Editing a minibinder against a nucleotidyltransferase from Adonisia turfae

Target sequence: MGTAQSLSNTSEKKILTHKAVAASIQENLQSIQSFDVKSLELFGSVARNEATESSDLDFLVDFNSPATFDRYMDLKFFLENLFKCPIDLVTKRSLKPALQATVLKEAIRVA

Starting binder sequence: GRYVRVEEYEDYTYVVYEYRDENGRLRLPAEAEFDKNLEVSINIIYYQPLEEYRKIMREFREVLKSFGLVPN

Here is the predicted structure of the unmutated complex.
Amino acid sequence: MGTAQSLSNTSEKKILTHKAVAASIQENLQSIQSFDVKSLELFGSVARNEATESSDLDFLVDFNSPATFDRYMDLKFFLENLFKCPIDLVTKRSLKPALQATVLKEAIRVA
Amino acid sequence: GRYVRVEEYEDYTYVVYEYRDENGRLRLPAEAEFDKNLEVSINIIYYQPLEEYRKIMREFREVLKSFGLVPN
Repeated sequence: MGTAQSLSNTSEKKILTHKAVAASIQENLQSIQSFDVKSLELFGSVARNEATESSDLDFLVDFNSPATFDRYMDLKFFLENLFKCPIDLVTKRSLKPALQATVLKEAIRVA
Repeated sequence: GRYVRVEEYEDYTYVVYEYRDENGRLRLPAEAEFDKNLEVSINIIYYQPLEEYRKIMREFREVLKSFGLVPN
């Protein structure tokens, strides 16, 4: 069992667009900010408009305070509940150097 | 079952946590690095957003607490 799969198999959710993701984040901005989020950026296939039904949502997050385990997991759970799909949540510290140029080029600020 | 490996280094602590179901399948592998300020870099390789997943993550937190990596 090597793959995480989307929870969307029981919902009417379709392929997410970066515009729809940004709108949902803005509608929930107060909750997002309660996790001490300084910035939240969307990257990956959804940001490139290349998403499929099985795509994860990829977010790059920066917190105002140190990214503790609790802060990270609380935000990750919140986003999973909001979008009903797997969330790849990456902090700036965990962003691998090989991916930095690609991520920064395509990233779209959503909060 | 659960497998936990903790490696303490000069500037960080590295943790591997794995949950396997009763059939031996790996359900939630995670690895994390904690610096001296307890800032975490975490990678969850395989996961599902399920009630079981949240229960497993609460149990992982208890392990982290026992090593002083999260508050009481």

Every structure and every effect on binding described here was computed by a model, and none was measured.

1. As a variant of the starting design, the first incumbent, R54N was a weaker predicted binder. In binder helix 1, R54 had packed on target F77 and hydrogen-bonded to target N81. Asparagine kept the packing but lost the bond. An arginine offers a long aliphatic stem, so a short polar amide was probably a poorer neighbor for the aromatic ring.

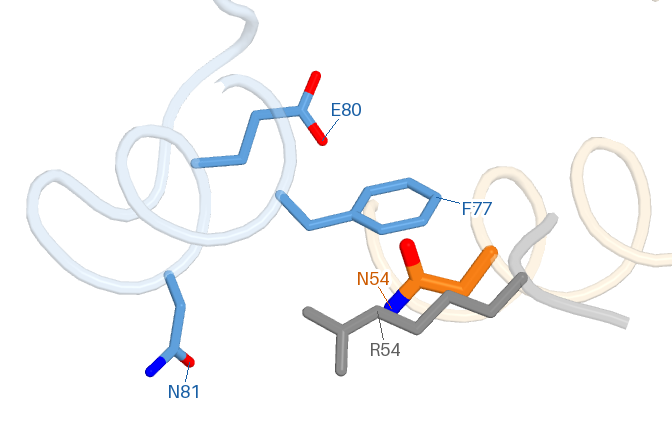
R54N beside target F77, E80 and N81, with the old side chain in gray, the new one in orange and target residues in blue. Here and below, any dashes link polar atoms that lie close in one sampled model; the discussion ignores those that don't recur across predictions.

2. V40T with I42L, both in binder strand 4, had a strongly unfavorable predicted effect on binding. T40 kept valine's backbone hydrogen bond to target A67 and its packing on T68, and also reached F69. L42 kept isoleucine's contacts with target F69 and Y72 and added M73. The added contacts did not explain the decline. A hydroxyl near F69, or leucine's lower preference for strands, may have been costly.

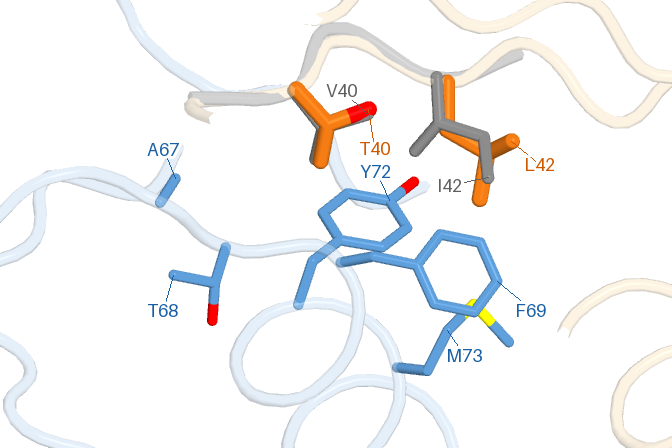
V40T and I42L with target A67, T68, F69, Y72 and M73.

3. Against the target, the R54Q and L64K mutant was predicted to perform far worse than the incumbent. In binder helix 1, R54 had engaged target F77 and N81, while L64 had rested on target F69. The model could not place this mutant reliably, leaving no new contacts to read. A charged lysine beside the F69 ring was a plausible liability, though R54Q may have contributed.

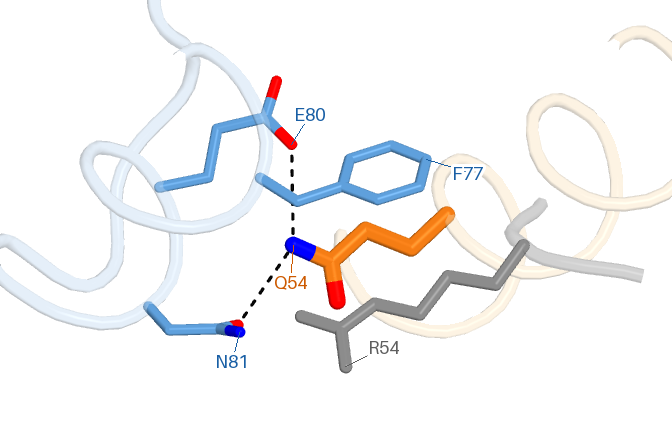
R54Q with target F77, E80 and N81.

4. As a variant of the incumbent, S41I with Y47D was a stronger predicted binder. In strand 4, the binder's S41 had packed on target R93, whereas isoleucine lay against target S94. Binder position 47, in a loop, made no lasting contact as either residue. Isoleucine is branched at its beta carbon, which suits a strand, and offers more nonpolar surface than serine. That might explain the gain, but neither edit was tested alone. Both were carried forward.

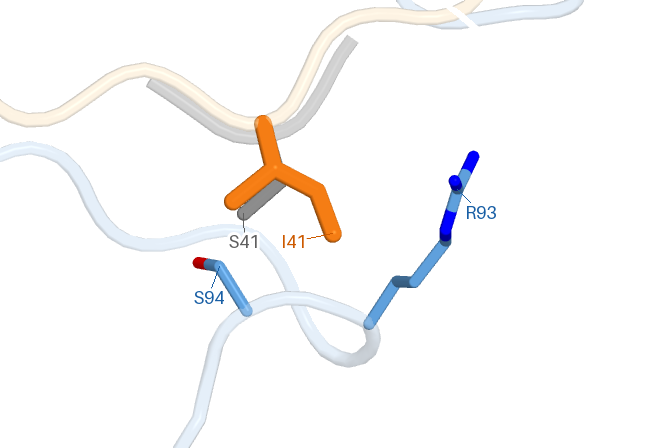
S41I with target R93 and S94.

5. The computed effect of E39S on binding was essentially null. In binder strand 4, E39 had packed on target P66, A67 and R93 and formed a salt bridge with R93. Serine retained only P66, while the neighboring binder V40 picked up contact with target T68. The salt bridge therefore seemed dispensable here, perhaps because exposed ion pairs gain little over being solvated by water. The incumbent stayed.

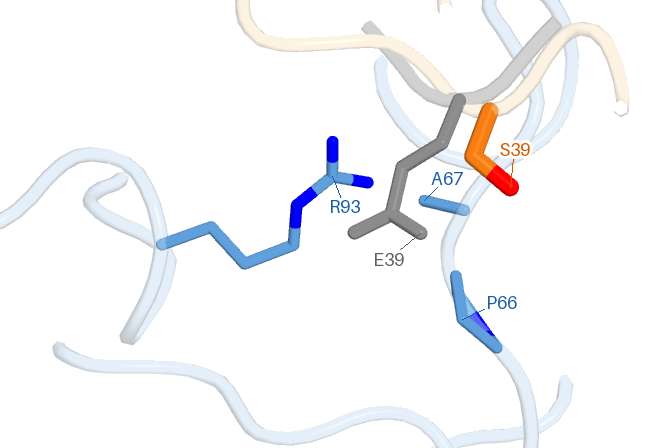
E39S with target P66, A67 and R93.

6. The N37H and E39Q mutant performed worse than the incumbent in the prediction. Binder loop residue N37 had made no persistent contact, and histidine only grazed target P66. Q39 packed on P66 but gave up target A67 and R93, salt bridge included. Serine had shed the same contacts without penalty, so the missing charge was an insufficient explanation. The histidine, or the fit of glutamine itself, may have been responsible.

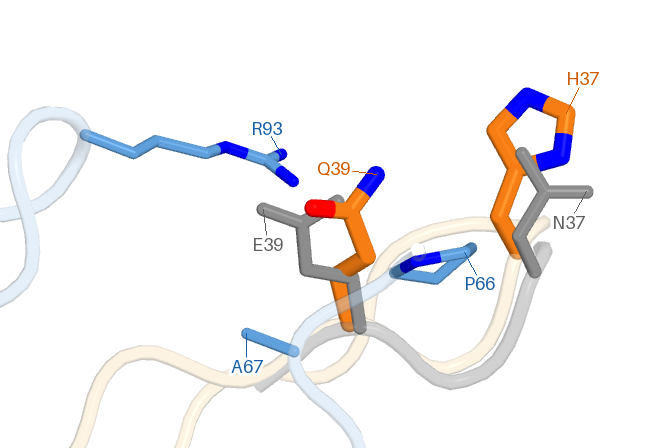
E39Q and N37H with target P66, A67 and R93.

7. As a variant of the incumbent, F34Y was a far weaker predicted binder. F34, in binder strand 3, had packed on target F69, and with tyrosine no dependable binding arrangement emerged. This single edit added only a hydroxyl. Binder I42, M57, F60, L64 and V70 also surrounded F69 in the starting design, so the likely problem was a polar group pushed into a snug nonpolar pocket.

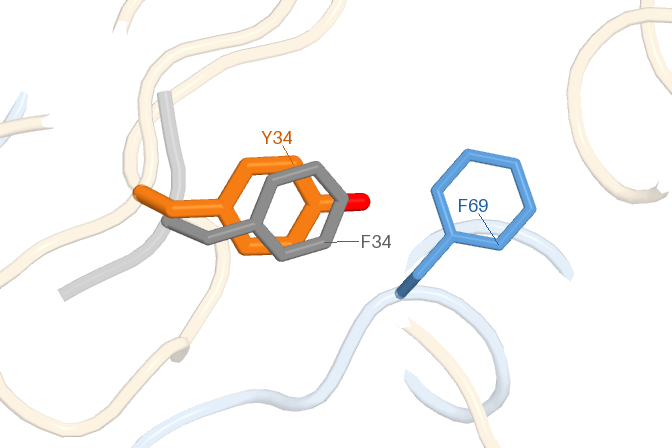
F34Y with target F69.

8. E39D with I41L had a strongly unfavorable computed effect on binding. In binder strand 4, D39 kept target P66 and the R93 salt bridge, and hydrogen-bonded to the backbone of A67. Position 41 shifted from target S94 to R93. Binder Y53 gained target M73, but binder I42 lost target F69 and Y72, and binder I44 lost M73. The pair appeared to pull the strand off its hydrophobic contacts, a loss the polar bonds evidently did not offset.

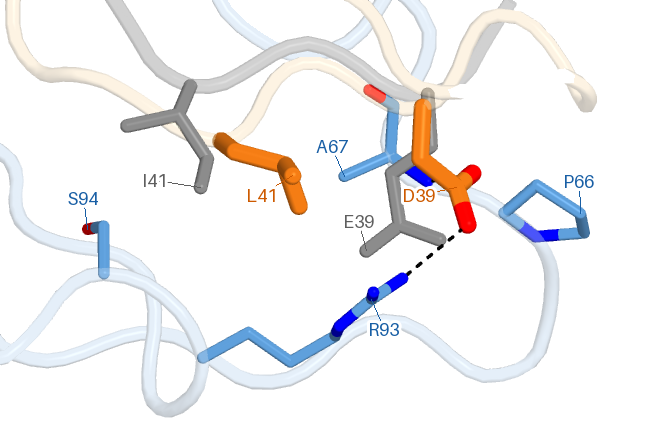
E39D and I41L with target P66, A67, R93 and S94.

9. Against the target, the I45K and R54V mutant was predicted to outperform the incumbent. Position 45, in binder strand 4, had no stable target contact before or after. In helix 1, V54 kept the packing on target F77 and lost the hydrogen bond to N81, just as asparagine had. That bond was thus not essential, and nonpolar valine may simply have suited F77 better. The lysine could also have helped indirectly, so the credit remained shared. Both edits entered the incumbent.

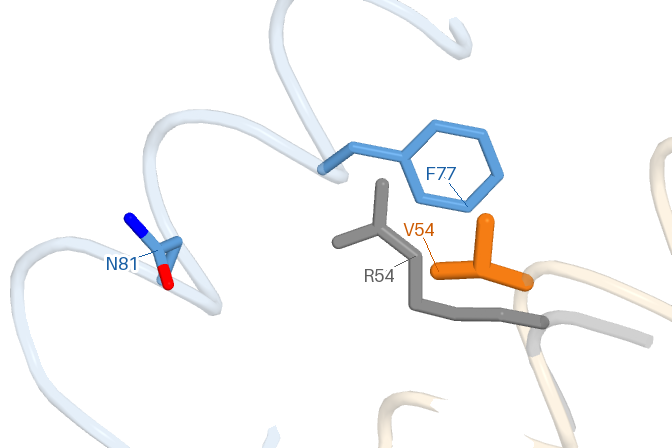
R54V with target F77 and N81.

10. As a variant of the incumbent, Y53H with R61Y was predicted to bind much more weakly. In binder helix 1, Y53 had packed on target F77 and E80, while R61 had packed on target F69 and formed a salt bridge with D70. The mutant's position on the target was uncertain. Histidine offers a smaller, more polar ring, and tyrosine cannot form a salt bridge, so either edit could have done the damage.

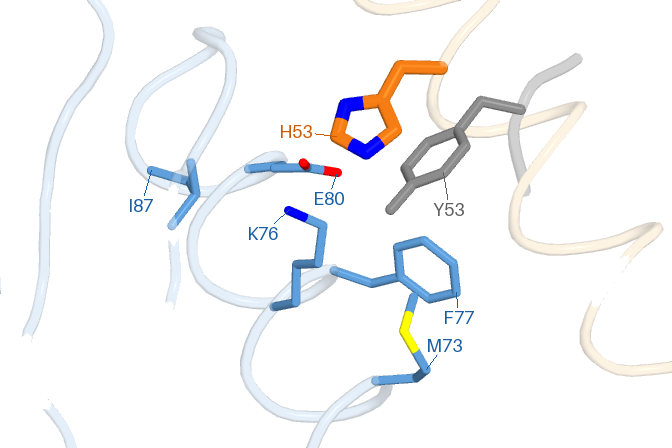
Y53H with target M73, K76, F77, E80 and I87.

11. For N37F with L50W, the modelled effect on binding was strongly unfavorable. In the binder loop, N37 had brushed target P66, and phenylalanine found no regular partner. In helix 1, L50 had packed on target E80 and N81. Tryptophan exchanged N81 for F77, and binder Y53 gained target K76. The contacts gave no clear cause, although the bulky indole may have disturbed how the helix sat.

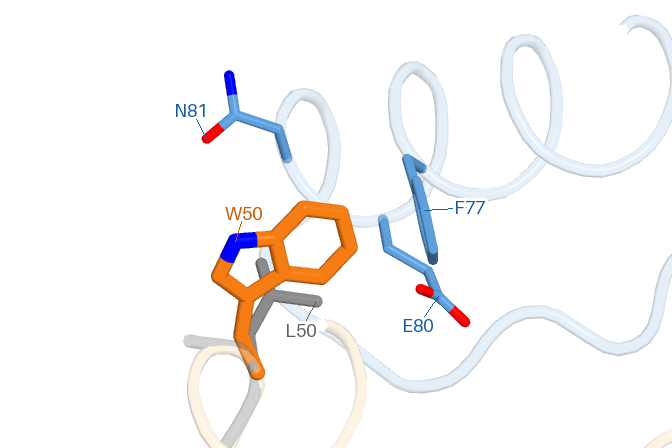
L50W with target F77, E80 and N81.

12. The Y46F and R61K mutant fared far worse than the incumbent in the model, which found no convincing placement for it. Binder Y46, in strand 4, had hydrogen-bonded to target E80, and R61 had engaged target F69 and D70. Both edits looked conservative. However, phenylalanine lacks the donating hydroxyl, and lysine keeps the charge without arginine's reach or flat, multiply bonding guanidinium group. Their separate costs were unknown.

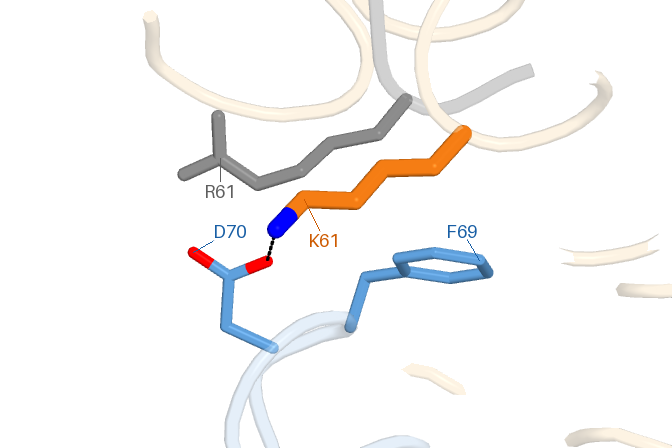
R61K with target F69 and D70.

13. As a variant of the incumbent, L50V with L64N was a much weaker predicted binder. In binder helix 1, V50 no longer held target E80 and N81, and N64 made only glancing contact with target F69. Binder M57 also lost F69, while binder Y46 gained target P86. Shortening one leucine and making the other polar probably loosened the helix at both ends.

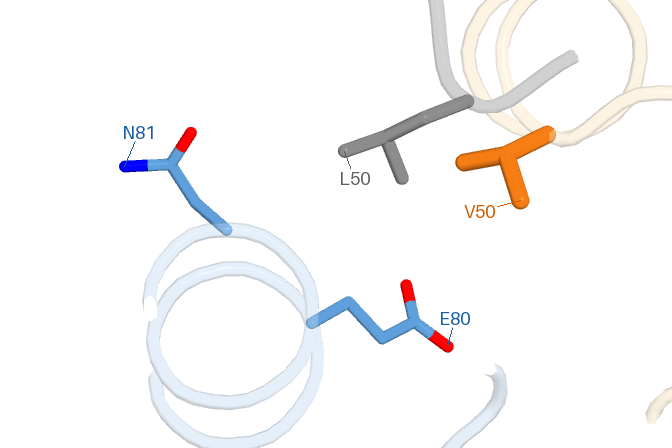
L50V with target E80 and N81.

14. The predicted effect of P29R on binding was favorable. Position 29, in binder strand 3, made no sustained target contact as proline or arginine, but binder Y53 gained a hydrogen bond to target E80. The benefit was presumably indirect. Proline lacks a backbone NH and fits strands poorly, so replacing it may have settled the sheet and the helix against it. P29R was carried forward.

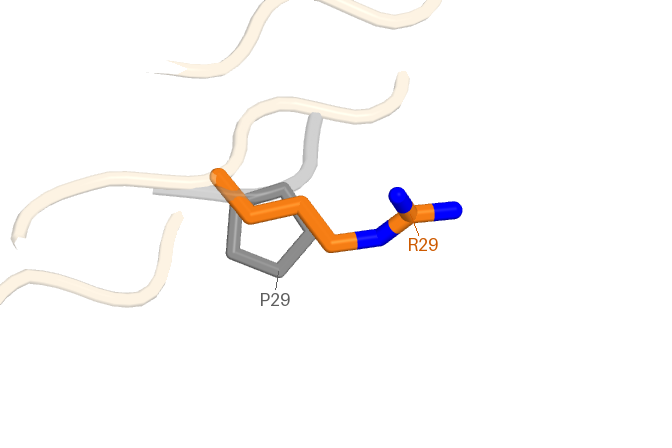
P29R, with no target residue near enough to be drawn.

15. Against the target, the V40M and Y53F mutant was predicted to perform far worse than the incumbent, and its binding mode was unresolved. Binder V40 had made the backbone hydrogen bond to target A67 and packed on F69. Binder Y53 had packed on target F77 and E80 and hydrogen-bonded to E80. Phenylalanine could not supply that bond, and long, flexible methionine may have fitted the strand position badly.

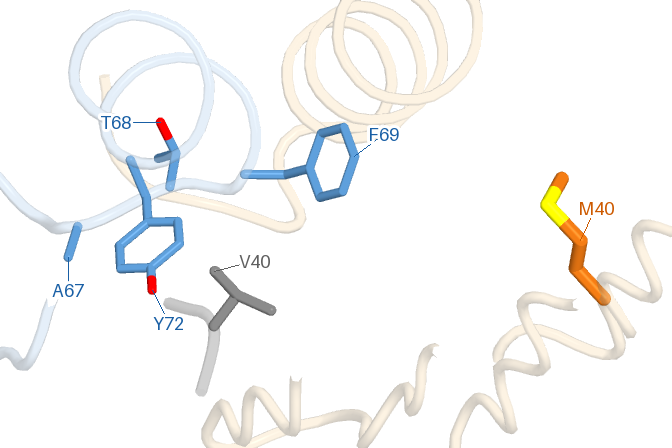
V40M laid onto the earlier design's pose, with target A67, T68, F69 and Y72.

16. As a variant of the incumbent, F34M was a far weaker predicted binder. Binder F34 had packed on target F69, and the methionine mutant could not be positioned with any certainty. Methionine is nonpolar, so hydrophobicity alone seemed insufficient. Together with F34Y, this suggested a need for the size and flat shape of an unsubstituted phenyl ring.

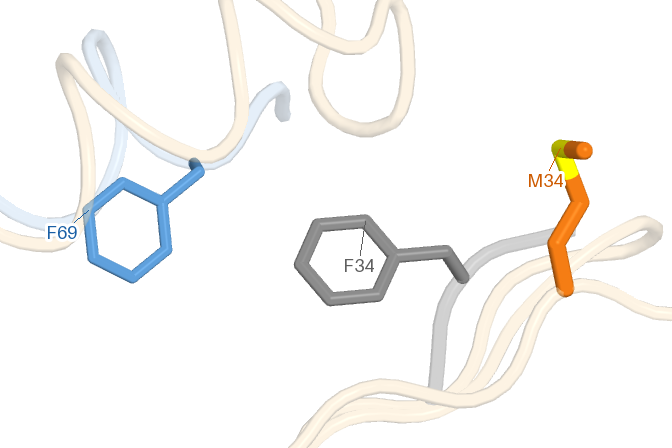
F34M laid onto the earlier design's pose, with target F69.

17. Y46H with L64R had a strongly unfavorable predicted effect, and no trustworthy complex was obtained. Binder Y46 had by then only skimmed target E80 and P86, whereas binder L64 still packed on target F69. Like lysine and asparagine before it, arginine brought a polar group to that hydrophobic site. The pattern implicated position 64, although each of those edits had come with another.

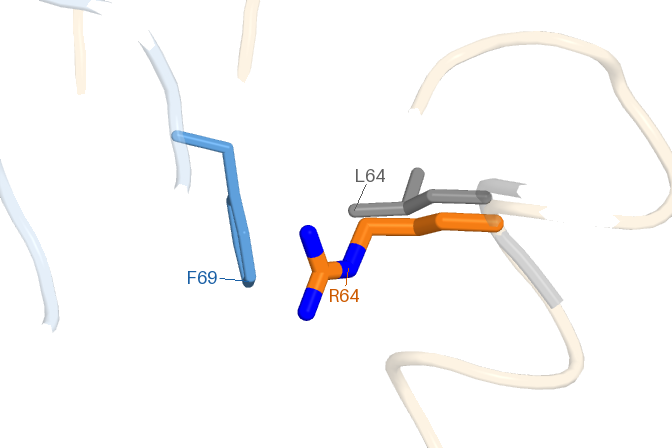
L64R laid onto the earlier design's pose, with target F69.

18. The D35E and E39D mutant performed far worse than the incumbent in the prediction, with no well-defined placement. Binder D35, in strand 3, and E39, in strand 4, had both formed salt bridges with target R93, and E39 had packed on P66. The edits preserved charge while lengthening one side chain and shortening the other, which pointed to geometry. Since serine had been tolerated at 39, a misplaced carboxylate may have been worse than none.

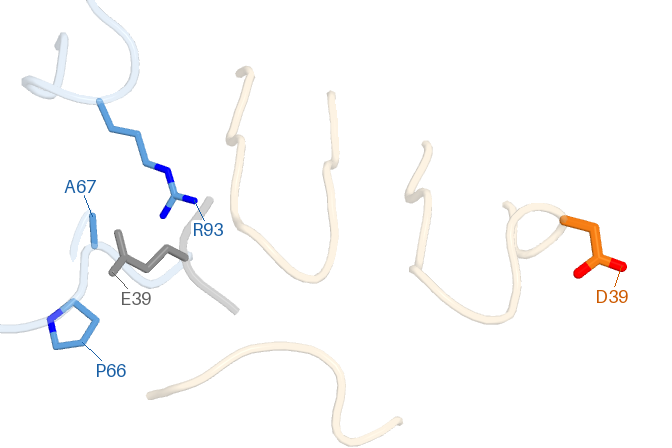
E39D laid onto the earlier design's pose, with target P66, A67 and R93.

The best design overall was the incumbent from mutant 14, carrying P29R, S41I, I45K, Y47D and R54V. It had a confidently modelled interface and was predicted to bind far better than the starting design.

Final binder sequence: GRYVRVEEYEDYTYVVYEYRDENGRLRLRAEAEFDKNLEVIINIKYDQPLEEYVKIMREFREVLKSFGLVPN

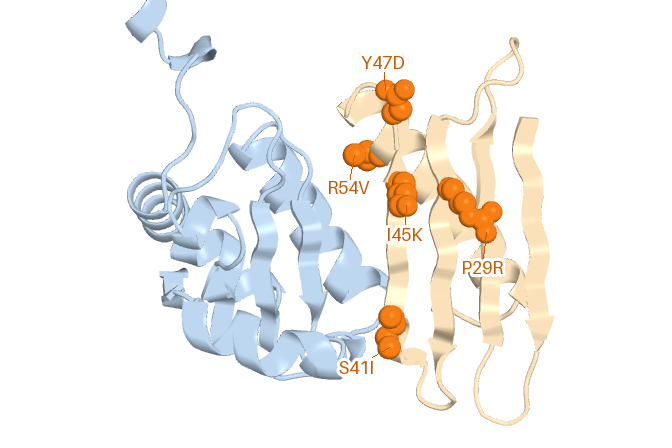
The whole final complex, with the target in pale blue, the binder in pale orange and side chains that differ from the start as orange spheres.

Above all, the predictions favored a close nonpolar enclosure for target F69, built from binder F34, V40, I42, M57, F60, L64 and V70, together with R61. Phenylalanine was preferred at 34, the clearest result from single edits. Paired edits supported leucine at 64 and beta-branched hydrophobic residues at 40 to 42, where V40 bonded to the backbone of target A67 and I41 lay on target R93 and S94.

Further along the target surface, the favored design placed binder I44 on target M73 and K76, and Y53, V54 and M57 on target F77. It kept a medium-sized leucine at 50 against target E80 and N81, and the Y53 hydroxyl for E80. Its salt bridges joined binder R61 to target D70, and binder D35 and E39 to target R93, although the one from E39 appeared optional.

The predictions argued against polar or charged groups in the F69 pocket, asparagine at binder position 54, proline at 29, and assuming that a similar side chain will fit equally well. They favored well-fitted packing over simply adding contacts, and showed that an edit away from the interface could also help.